The target was a radical SAM protein from Lentisphaerota, possibly a single domain of it.

Target sequence: MRIFNTGYSTDFDGPGTRLIYYLKGCNFRCDWCGAPESISPETQILRYPDRTAIAGSNITPEEILEKVLAARDFISGVTFGGGEPTLQYRELAATLELLRKNNIHTAMESNASTPGFLELAVMVDWLFSDLKTLDKNKFCKRVNPDVEYVEIVRANLCFAAEHQSNLVIRIPVIAGLNDEDGAQNQLLDFCRELSALRRNGVLHVQLLRQHHLGNVKYQALGLQCRCENTEPPPRENLERFAEKLNANGIKVSLFG

Starting nanobody, numbered sequentially like the target: EVQLVESGGGLVQAGGSLRLSCAASGRSISNFIMGWFRQAPGKERTFVARIPGEGGSTYYADSVKGRFTISRDNAKNTVYLQMNSLKPEDTAIYYCAALVFDGNFGITLYWGQGTQVTVSS

Modelled complex:
């Protein structure tokens, strides 16, 4: 598999302490993306004023298993994120199989927009899936010109809501995209639809307060940042959205 | 490269206390998951405690919960293990370890040389 970074988090990207592999390649072009080096599948050189860095390397499923087993006492499980991990479906599926055979807890973070999503969504122990906007005009401007992805994401999230018992819907709350009342109500209506598909559980939504873009990384790649102003949404907007979700029996966590 | 040096071990009576230190050099540990392990005579090395980087929850082996406390001081590049209510069963060589994230190369595990703790009855 192609990766561009590794990291960890605690009680954010899955239960407990997560070892995170960030996979390279993404089919979306979100203008708030803080990791522009995740978009291309190719190895890239980041050129800073005083240094260079390399983004991109190969790691096999077996190499991941070896490193994970060596680190087993430090972690609660492994999470695959990055760009869009489902673009590397074959190797990710093989990795998930090896990890499960060795009793390693697995999670995935996905934009839910690819054909590979459906099979991978039920292979992981925990699934985090993005819900950005259902407004096709805003989606076109800020996420991807191909607005048919809106309907693909809706269908894939419905599948995940029905078939994955450990689902978390991630909503990156972005000023001017999805942070005002009208957008909140549109997303709430869809979250109610997803909640109705949960067999025995409550729908869980994470609201992520999005901050500035990594403009330094765009410059280091010789790219133009499309989002010039990245001021985070007012916290009150997230609190109102959380209140709407809670009032409808949806479990909500706020971050940011 | 990361180098880990443990200190603070010694001989202590049952019911006593010791504080172990792990001084790191070469790199800042602020983003590493740090841990303590121990190896009793003739046994395999076992997990004692771990502490993630900033803001994370600590974790303990069941045998030490409520008696041992792991902490870190990132300004001093040092991790501590406060050991209270010591028992003869706590007698072991105690190792500091670091789980290090190396971007494109995944993860690397570094070990200290160990410090002896002997608890007399």
């Amino acid at each position: 598999m192609r990766i561009f970074n590794t990291g960890y988090s605690t009680d954010f990207d899955g239960p407990g302490t997560r070892l995170i592999y960030y996979l390279k390649g993404c089919n979306f072009r979100c203008d708030w993306c803080g990791a522009p080096e995740s978009i291309s599948p190719e190895t890239q050189i980041l050129r800073y004023p005083d240094r260079t860095a390399i983004a991109g390397s190969n790691i096999t499923p077996e190499e991941i298993l070896e490193k994970v087993l060596a680190a087993r006492d430090f972690i609660s499980g492994v999470t695959f994120g990055g760009g869009e991990p489902t673009l590397q479906y074959r190797e990710l599926a093989a990795t998930l199989e090896l990890l499960r055979k060795n009793n390693i807890h697995t999670a995935m973070e996905s934009n839910a927009s690819t054909p590979g999503f459906l099979e991978l969504a039920v292979m992981v122990d925990w699934l985090f899936s993005d819900l950005k906007t259902l407004d096709k005009n805003k989606f076109c401007k800020r996420v991807n010109p191909d607005v048919e992805y809106v309907e693909i994401v809706r269908a894939n999230l419905c599948f995940a809501a029905e078939h994955q018992s450990n689902l978390v819907i991630r909503i990156p709350v972005i000023a001017g995209l999805n942070d005002e009342d009208g957008a909140q109500n549109q997303l709430l209506d869809f979250c109610r639809e997803l909640s109705a598909l949960r067999r025995n559980g409550v729908l869980h939504v994470q609201l992520l307060r999005q901050h500035h873009l990594g403009n330094v990384k765009y410059q280091a790649l010789g790219l133009q940042c499309r989002c010039e102003n990245t001021e985070p949404p007012p916290r009150e907007n997230l609190e109102r959205f959380a209140e709407k979700l809670n009032a409808n029996g949806i479990k909500v966590s706020l971050f940011g | 490269e990361v180098q880990l040096v443990e200190s603070g071990g010694g001989l202590v009576q049952a019911g006593g206390s010791l504080r172990l230190s792990c001084a790191a050099s070469g790199r800042s540990i602020s983003n590493f998951i740090m841990g303590w392990f121990r190896q009793a005579p003739g046994k395999e090395r076992t997990f004692v405690a771990r502490i993630p980087g900033e803001g994370g929850s600590t974790y303990y082996a069941d045998s030490v919960k409520g008696r041992f406390t792991i902490s870190r001081d990132n300004a001093k590049n040092t991790v501590y293990l406060q050991m209270n209510s010591l028992k003869p069963e706590d007698t072991a060589i105690y190792y500091c370890a670091a789980l290090v994230f190396d971007g494109n190369f995944g993860i690397t595990l570094y070990w200290g040389q160990g410090t002896q703790v002997t608890v007399s009855s």

All structures and binding outcomes here were predicted from modelled interfaces, not measured.

## Step 1: G35I, P52W, G103K, I107Q

Swapping in these mutations was predicted to leave the nanobody a far weaker binder. No reliable pose emerged, so the new contacts were unknown. Originally, binder Pro52 lay against target Tyr8, the Gly103 backbone hydrogen-bonded to target Thr6, and Ile107 packed against target Leu19 and Lys67. Bulkier or more polar replacements may have disturbed these contacts. The starting sequence remained the working design.

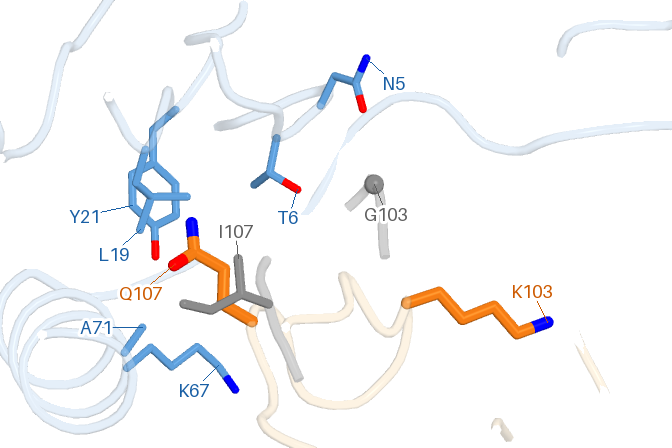
I107Q and G103K laid onto the earlier pose, with old side chains gray, new ones orange, and target residues including Thr6, Leu19 and Lys67 blue. In every panel, a dashed line is a polar contact in that particular model; some don't hold up in repeat predictions, and the text doesn't count them.

## Step 2: G106Q, I107L

This variant's predicted affinity sank below the working design's. In CDR3, Gln106 lost glycine's backbone hydrogen bond to target Thr6, while Leu107 kept target Leu19 but let go of Lys67. Binder Asn104 also lost its backbone bond to target Ser57, suggesting that the loop had shifted.

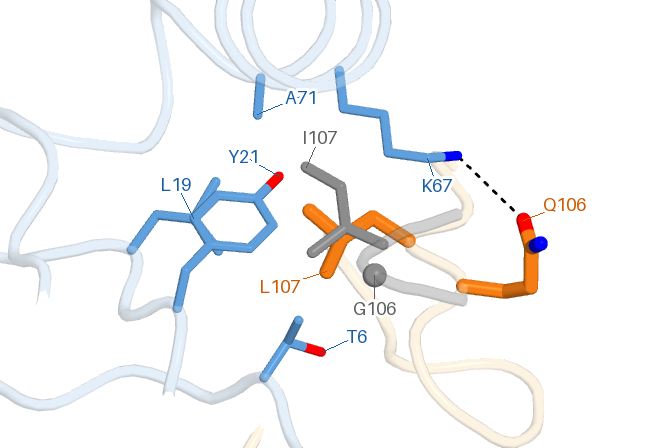
I107L and G106Q with target Thr6, Leu19 and Lys67.

## Step 3: F101R, G103Q, N104D, F105T

Within CDR3, these changes greatly decreased computed affinity. Arg101 hydrogen-bonded to target Asn5 but gave up phenylalanine's hydrophobic contact with Leu19. Binder residues 103 and 106 lost their backbone bonds to target Thr6, and Gly53 its bond to target Tyr8. New bonds, including one from the Thr105 backbone to target Tyr21, apparently did not compensate.

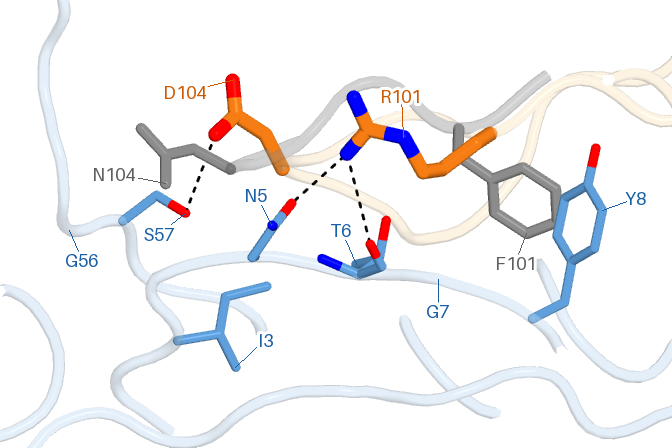
N104D and F101R with target Asn5, Thr6, Tyr8 and Ser57.

## Step 4: R50F, D102T, N104Q, I107E

Under these mutations, the modelled interface became much weaker, with no dependable pose. Binder Arg50 had hydrogen-bonded to the backbone of target Asp73 and Phe74, which a phenylalanine side chain cannot do. Glu107 would also have put a charge beside hydrophobic target Leu19. Either could have contributed.

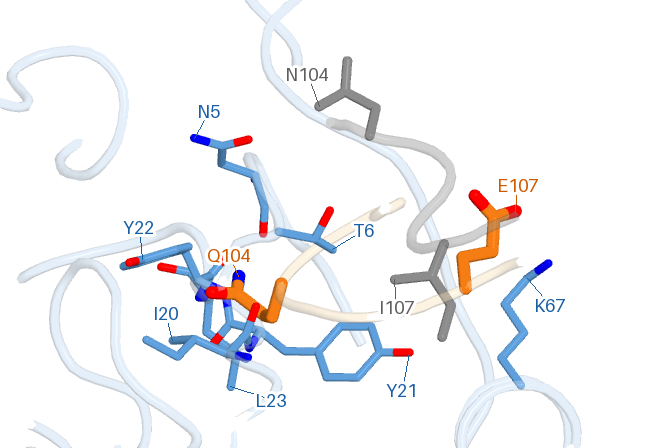
N104Q and I107E laid onto the earlier pose, with target Thr6, Tyr21 and Lys67.

## Step 5: R50K, S57R, L99I, G106T

In this variant, predicted recognition of the target was far poorer, and the binder could not be placed with confidence. R50K and L99I were chemically conservative, but both altered side chains touching target Phe74. G106T added a branched side chain where the backbone had bonded to target Thr6. No single cause could be separated.

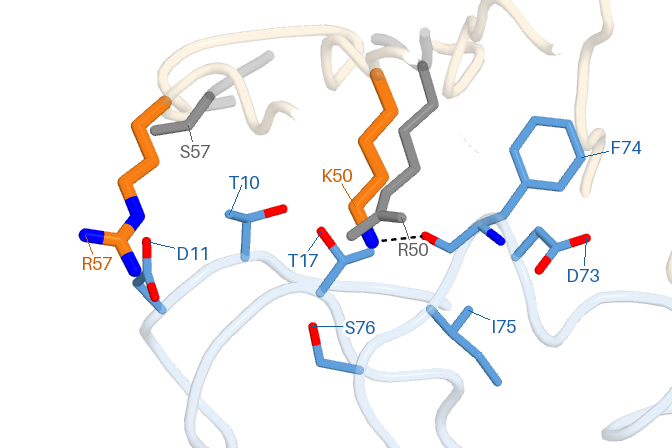
R50K and S57R with target Asp11, Asp73 and Phe74.

## Step 6: P52L, F101Y, G103R, L109M

What these mutations did to predicted binding was reduce it. Binder Arg103 traded the backbone bond to target Thr6 for a bond to Phe4 and a salt bridge with Glu37, but approached positively charged target Lys217. Tyr101 lost target Leu19, Leu52 touched target Thr10 instead of Tyr8, and Arg50 lost its bonds to the target backbone. Extra packing by Met109 against target Ala70 and Ala71 did not rescue the set.

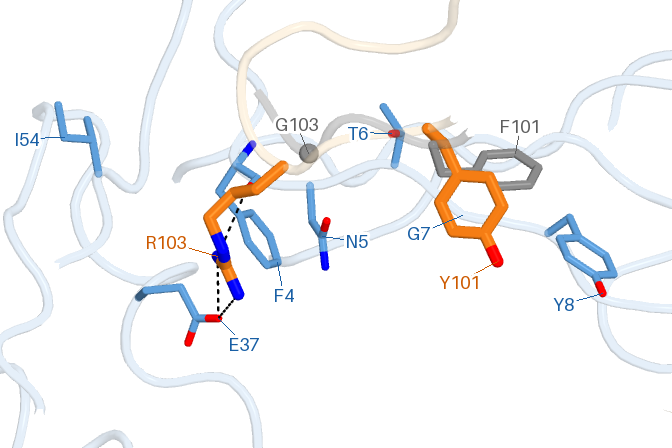
G103R and F101Y with target Phe4, Thr6, Tyr8 and Glu37.

## Step 7: F101A, G103R

Introducing this pair was predicted to make a much weaker binder. Arg103 again sat near target Glu37 and Lys217, while the small Ala101 reached neither Tyr8 nor Leu19 on the target. Binder Gly53 also lost its bond to Tyr8. Reduced hydrophobic cover over the target's strands plausibly added to the cost.

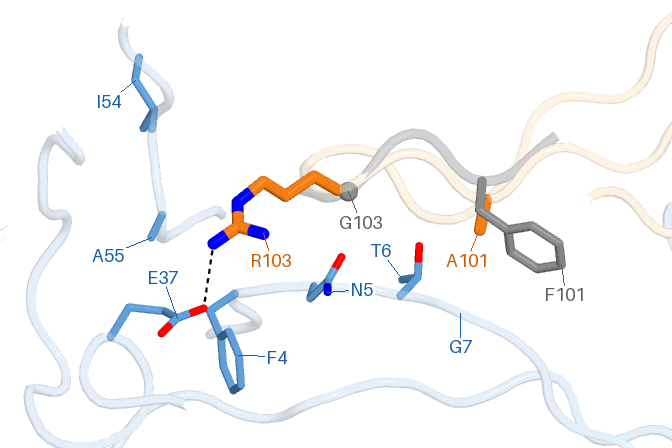
G103R and F101A with target Asn5, Thr6, Gly7 and Glu37.

## Step 8: F32M, D102A

This variant's computed affinity rose above the working design's. Binder Phe32 had only grazed target Tyr8, and Met32 made no lasting contact. Ala102, like the aspartate before it, just brushed target Thr6. The contacts did not explain the gain. Both mutations were carried forward.

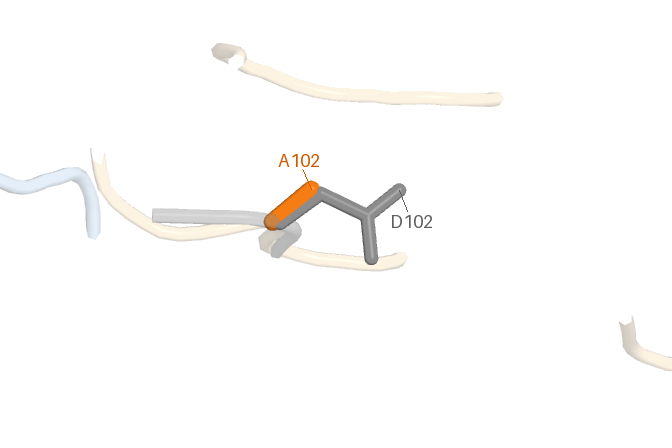
D102A, with no target residue near enough to draw.

## Step 9: I33L, G53P, F101L, F105L

These changes sharply decreased the binder's predicted affinity. Pro53, which has no backbone NH to donate, lost the hydrogen bond to target Tyr8, and neighbouring Pro52 lost its packing there. Leu101, though hydrophobic, missed target Leu19, suggesting that shape mattered too. Leu33 added contact with target Thr17, and Leu105 stayed peripheral.

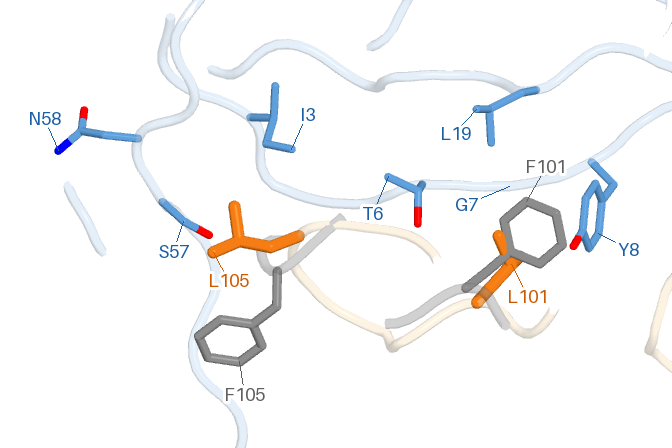
F101L and F105L with target Tyr8, Leu19 and Ser57.

## Step 10: I33V, L99G, F101N, I107D

Under this set, the computed interface became far weaker. Binder Val33 kept isoleucine's contacts, but Gly99 gave up packing against target Ala71 and Phe74, and polar Asn101 and Asp107 both lost target Leu19. Stripping hydrophobic contact from helix and strand together probably outweighed the new hydrogen bond from Asn101 to the target Tyr8 backbone.

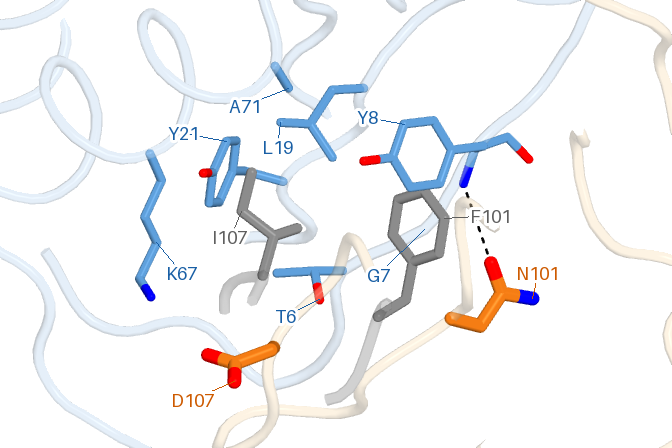
F101N and I107D with target Tyr8, Leu19 and Lys67.

## Step 11: T58P, F101I, G103P, F105G

With these mutations, modelled recognition of the target was better. Binder Ile101 retained phenylalanine's target partners: Thr6, Gly7, Tyr8 and Leu19. Pro103 kept the backbone bonding to target Thr6 and added packing against Asn5, while Gly105 made a new backbone bond to Thr6. Proline's rigidity and glycine's freedom may have fitted CDR3 to this strand. Pro58 made no stable contact, but binder Asn31 gained a backbone bond to target Tyr8, and Pro52 shifted to target Thr10. All four mutations joined the working design.

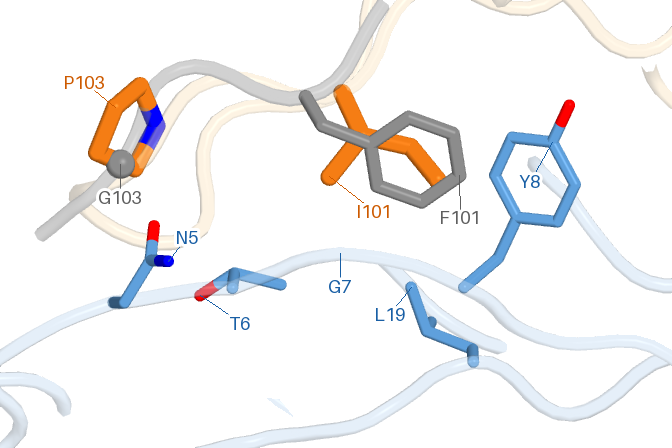
F101I and G103P with target Asn5, Thr6, Tyr8 and Leu19.

## Step 12: G35W, R50S, S57H, L109R

The effect of this set on predicted binding was a large reduction. The short Ser50 lost arginine's whole network with target Asp73, Phe74, Ile75 and Ser76. Binder Trp35 reached Phe74, but Ile33 lost it and Phe47 lost target Asp73, possibly through crowding. His57 kept a hydrogen bond to target Asp11, and Arg109 added one to the target Ala70 backbone.

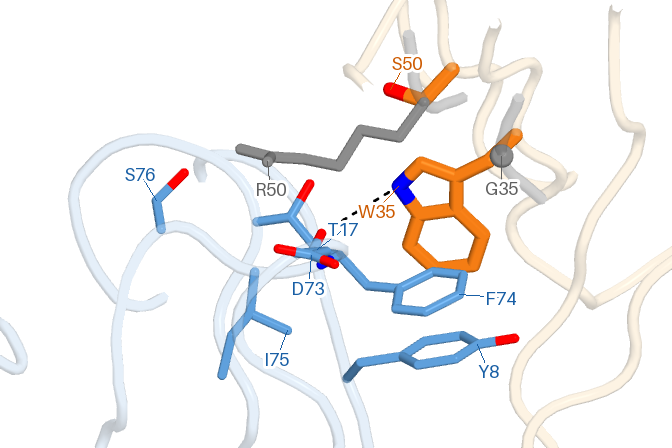
R50S and G35W with target Asp73, Phe74, Ile75 and Ser76.

## Step 13: G56I, G106D, I107L, L109I

Swapping in these residues was predicted to give a stronger binder. Asp106 formed a salt bridge with target Lys67, and Ile56 packed against target Thr10, which glycine had hardly reached. Leu107 held target Leu19 and Lys67 but lost Ala71, and Ile109 stayed on target Phe74. Since I107L had also appeared in the weaker step 2 variant, the new contacts seemed likelier sources of the gain, though neither was isolated. All four mutations were carried forward.

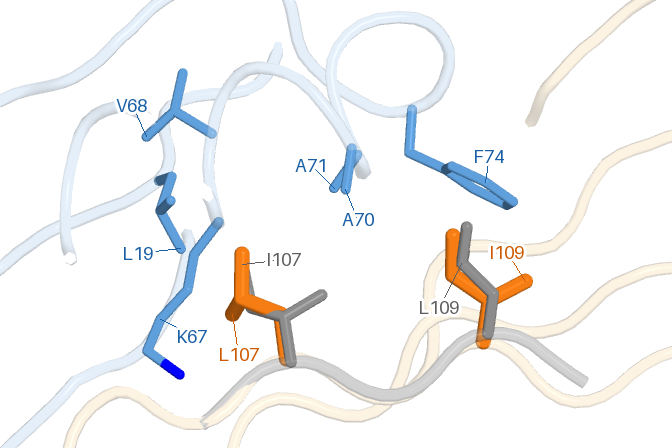
I107L and L109I with target Leu19, Lys67, Ala71 and Phe74.

## Step 14: G53Y, I56M

This variant's predicted affinity fell far below the working design's. Binder Tyr53 packed against target Tyr8 but lost glycine's backbone bond to it. Although Met56 touched target Ser9 and Thr10, binder Pro52 lost Thr10 and binder Ser57 lost its bond to target Asp11. The added bulk may have displaced CDR2.

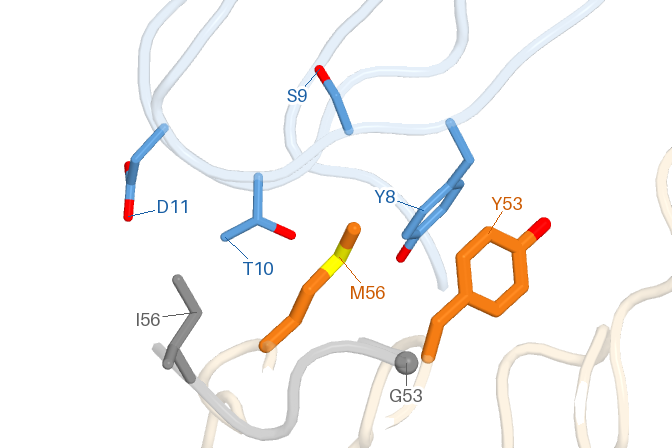
I56M and G53Y with target Tyr8, Ser9, Thr10 and Asp11.

## Step 15: R50H, L99M

These changes greatly decreased the binder's computed affinity. His50 hydrogen-bonded to target Thr17 and the Phe74 backbone but lost Asp73, Ile75 and Ser76, probably for lack of arginine's reach. Binder Phe47 also lost Asp73. Met99 kept leucine's contacts and added target Tyr8, making position 50 the likelier cause.

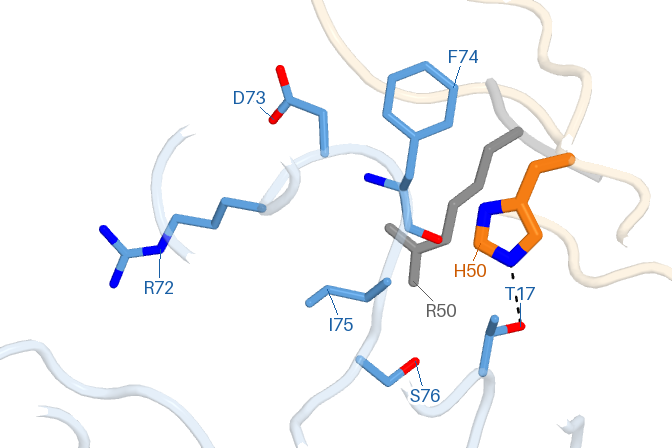
R50H with target Thr17, Asp73, Phe74 and Ser76.

## Final design

The best design came from step 13 and was predicted to bind far better than the start. It carried F32M, G56I, T58P, F101I, D102A, G103P, F105G, G106D, I107L and L109I.

Final sequence: EVQLVESGGGLVQAGGSLRLSCAASGRSISNMIMGWFRQAPGKERTFVARIPGEGISPYYADSVKGRFTISRDNAKNTVYLQMNSLKPEDTAIYYCAALVIAPNGDLTIYWGQGTQVTVSS

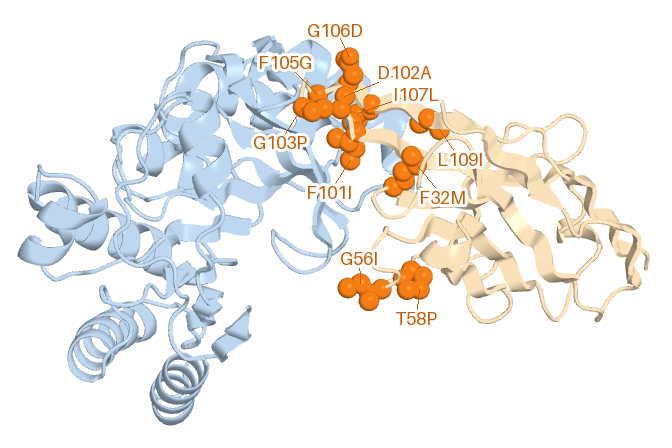
The final complex, with the target pale blue, the binder pale orange, and side chains that differ from the start as orange spheres.

## What the predictions favored

Because mutations came in groups, each preference was an inference. The predictions favored hydrophobic binder residues around target Phe74 (Ile33, Phe37, Ala97, Leu99 and Ile109), with Arg50 reaching across target Asp73 to Ser76. Target Leu19 was best covered by isoleucine or phenylalanine at binder position 101 and leucine or isoleucine at 107.

Along the target's strand, they favored backbone hydrogen bonds from binder Pro103 and Gly105 to Thr6, and from binder Asn31 and Gly53 to Tyr8. An acidic residue at 106 facing target Lys67 and an aliphatic one at 56 against target Thr10 accompanied a further gain.

The changes to avoid, seen only in variants predicted to be weaker, were replacing binder Arg50, Gly53 or Leu99, enlarging Gly35, placing long polar side chains at 103, and putting polar or charged ones at 101 or 107.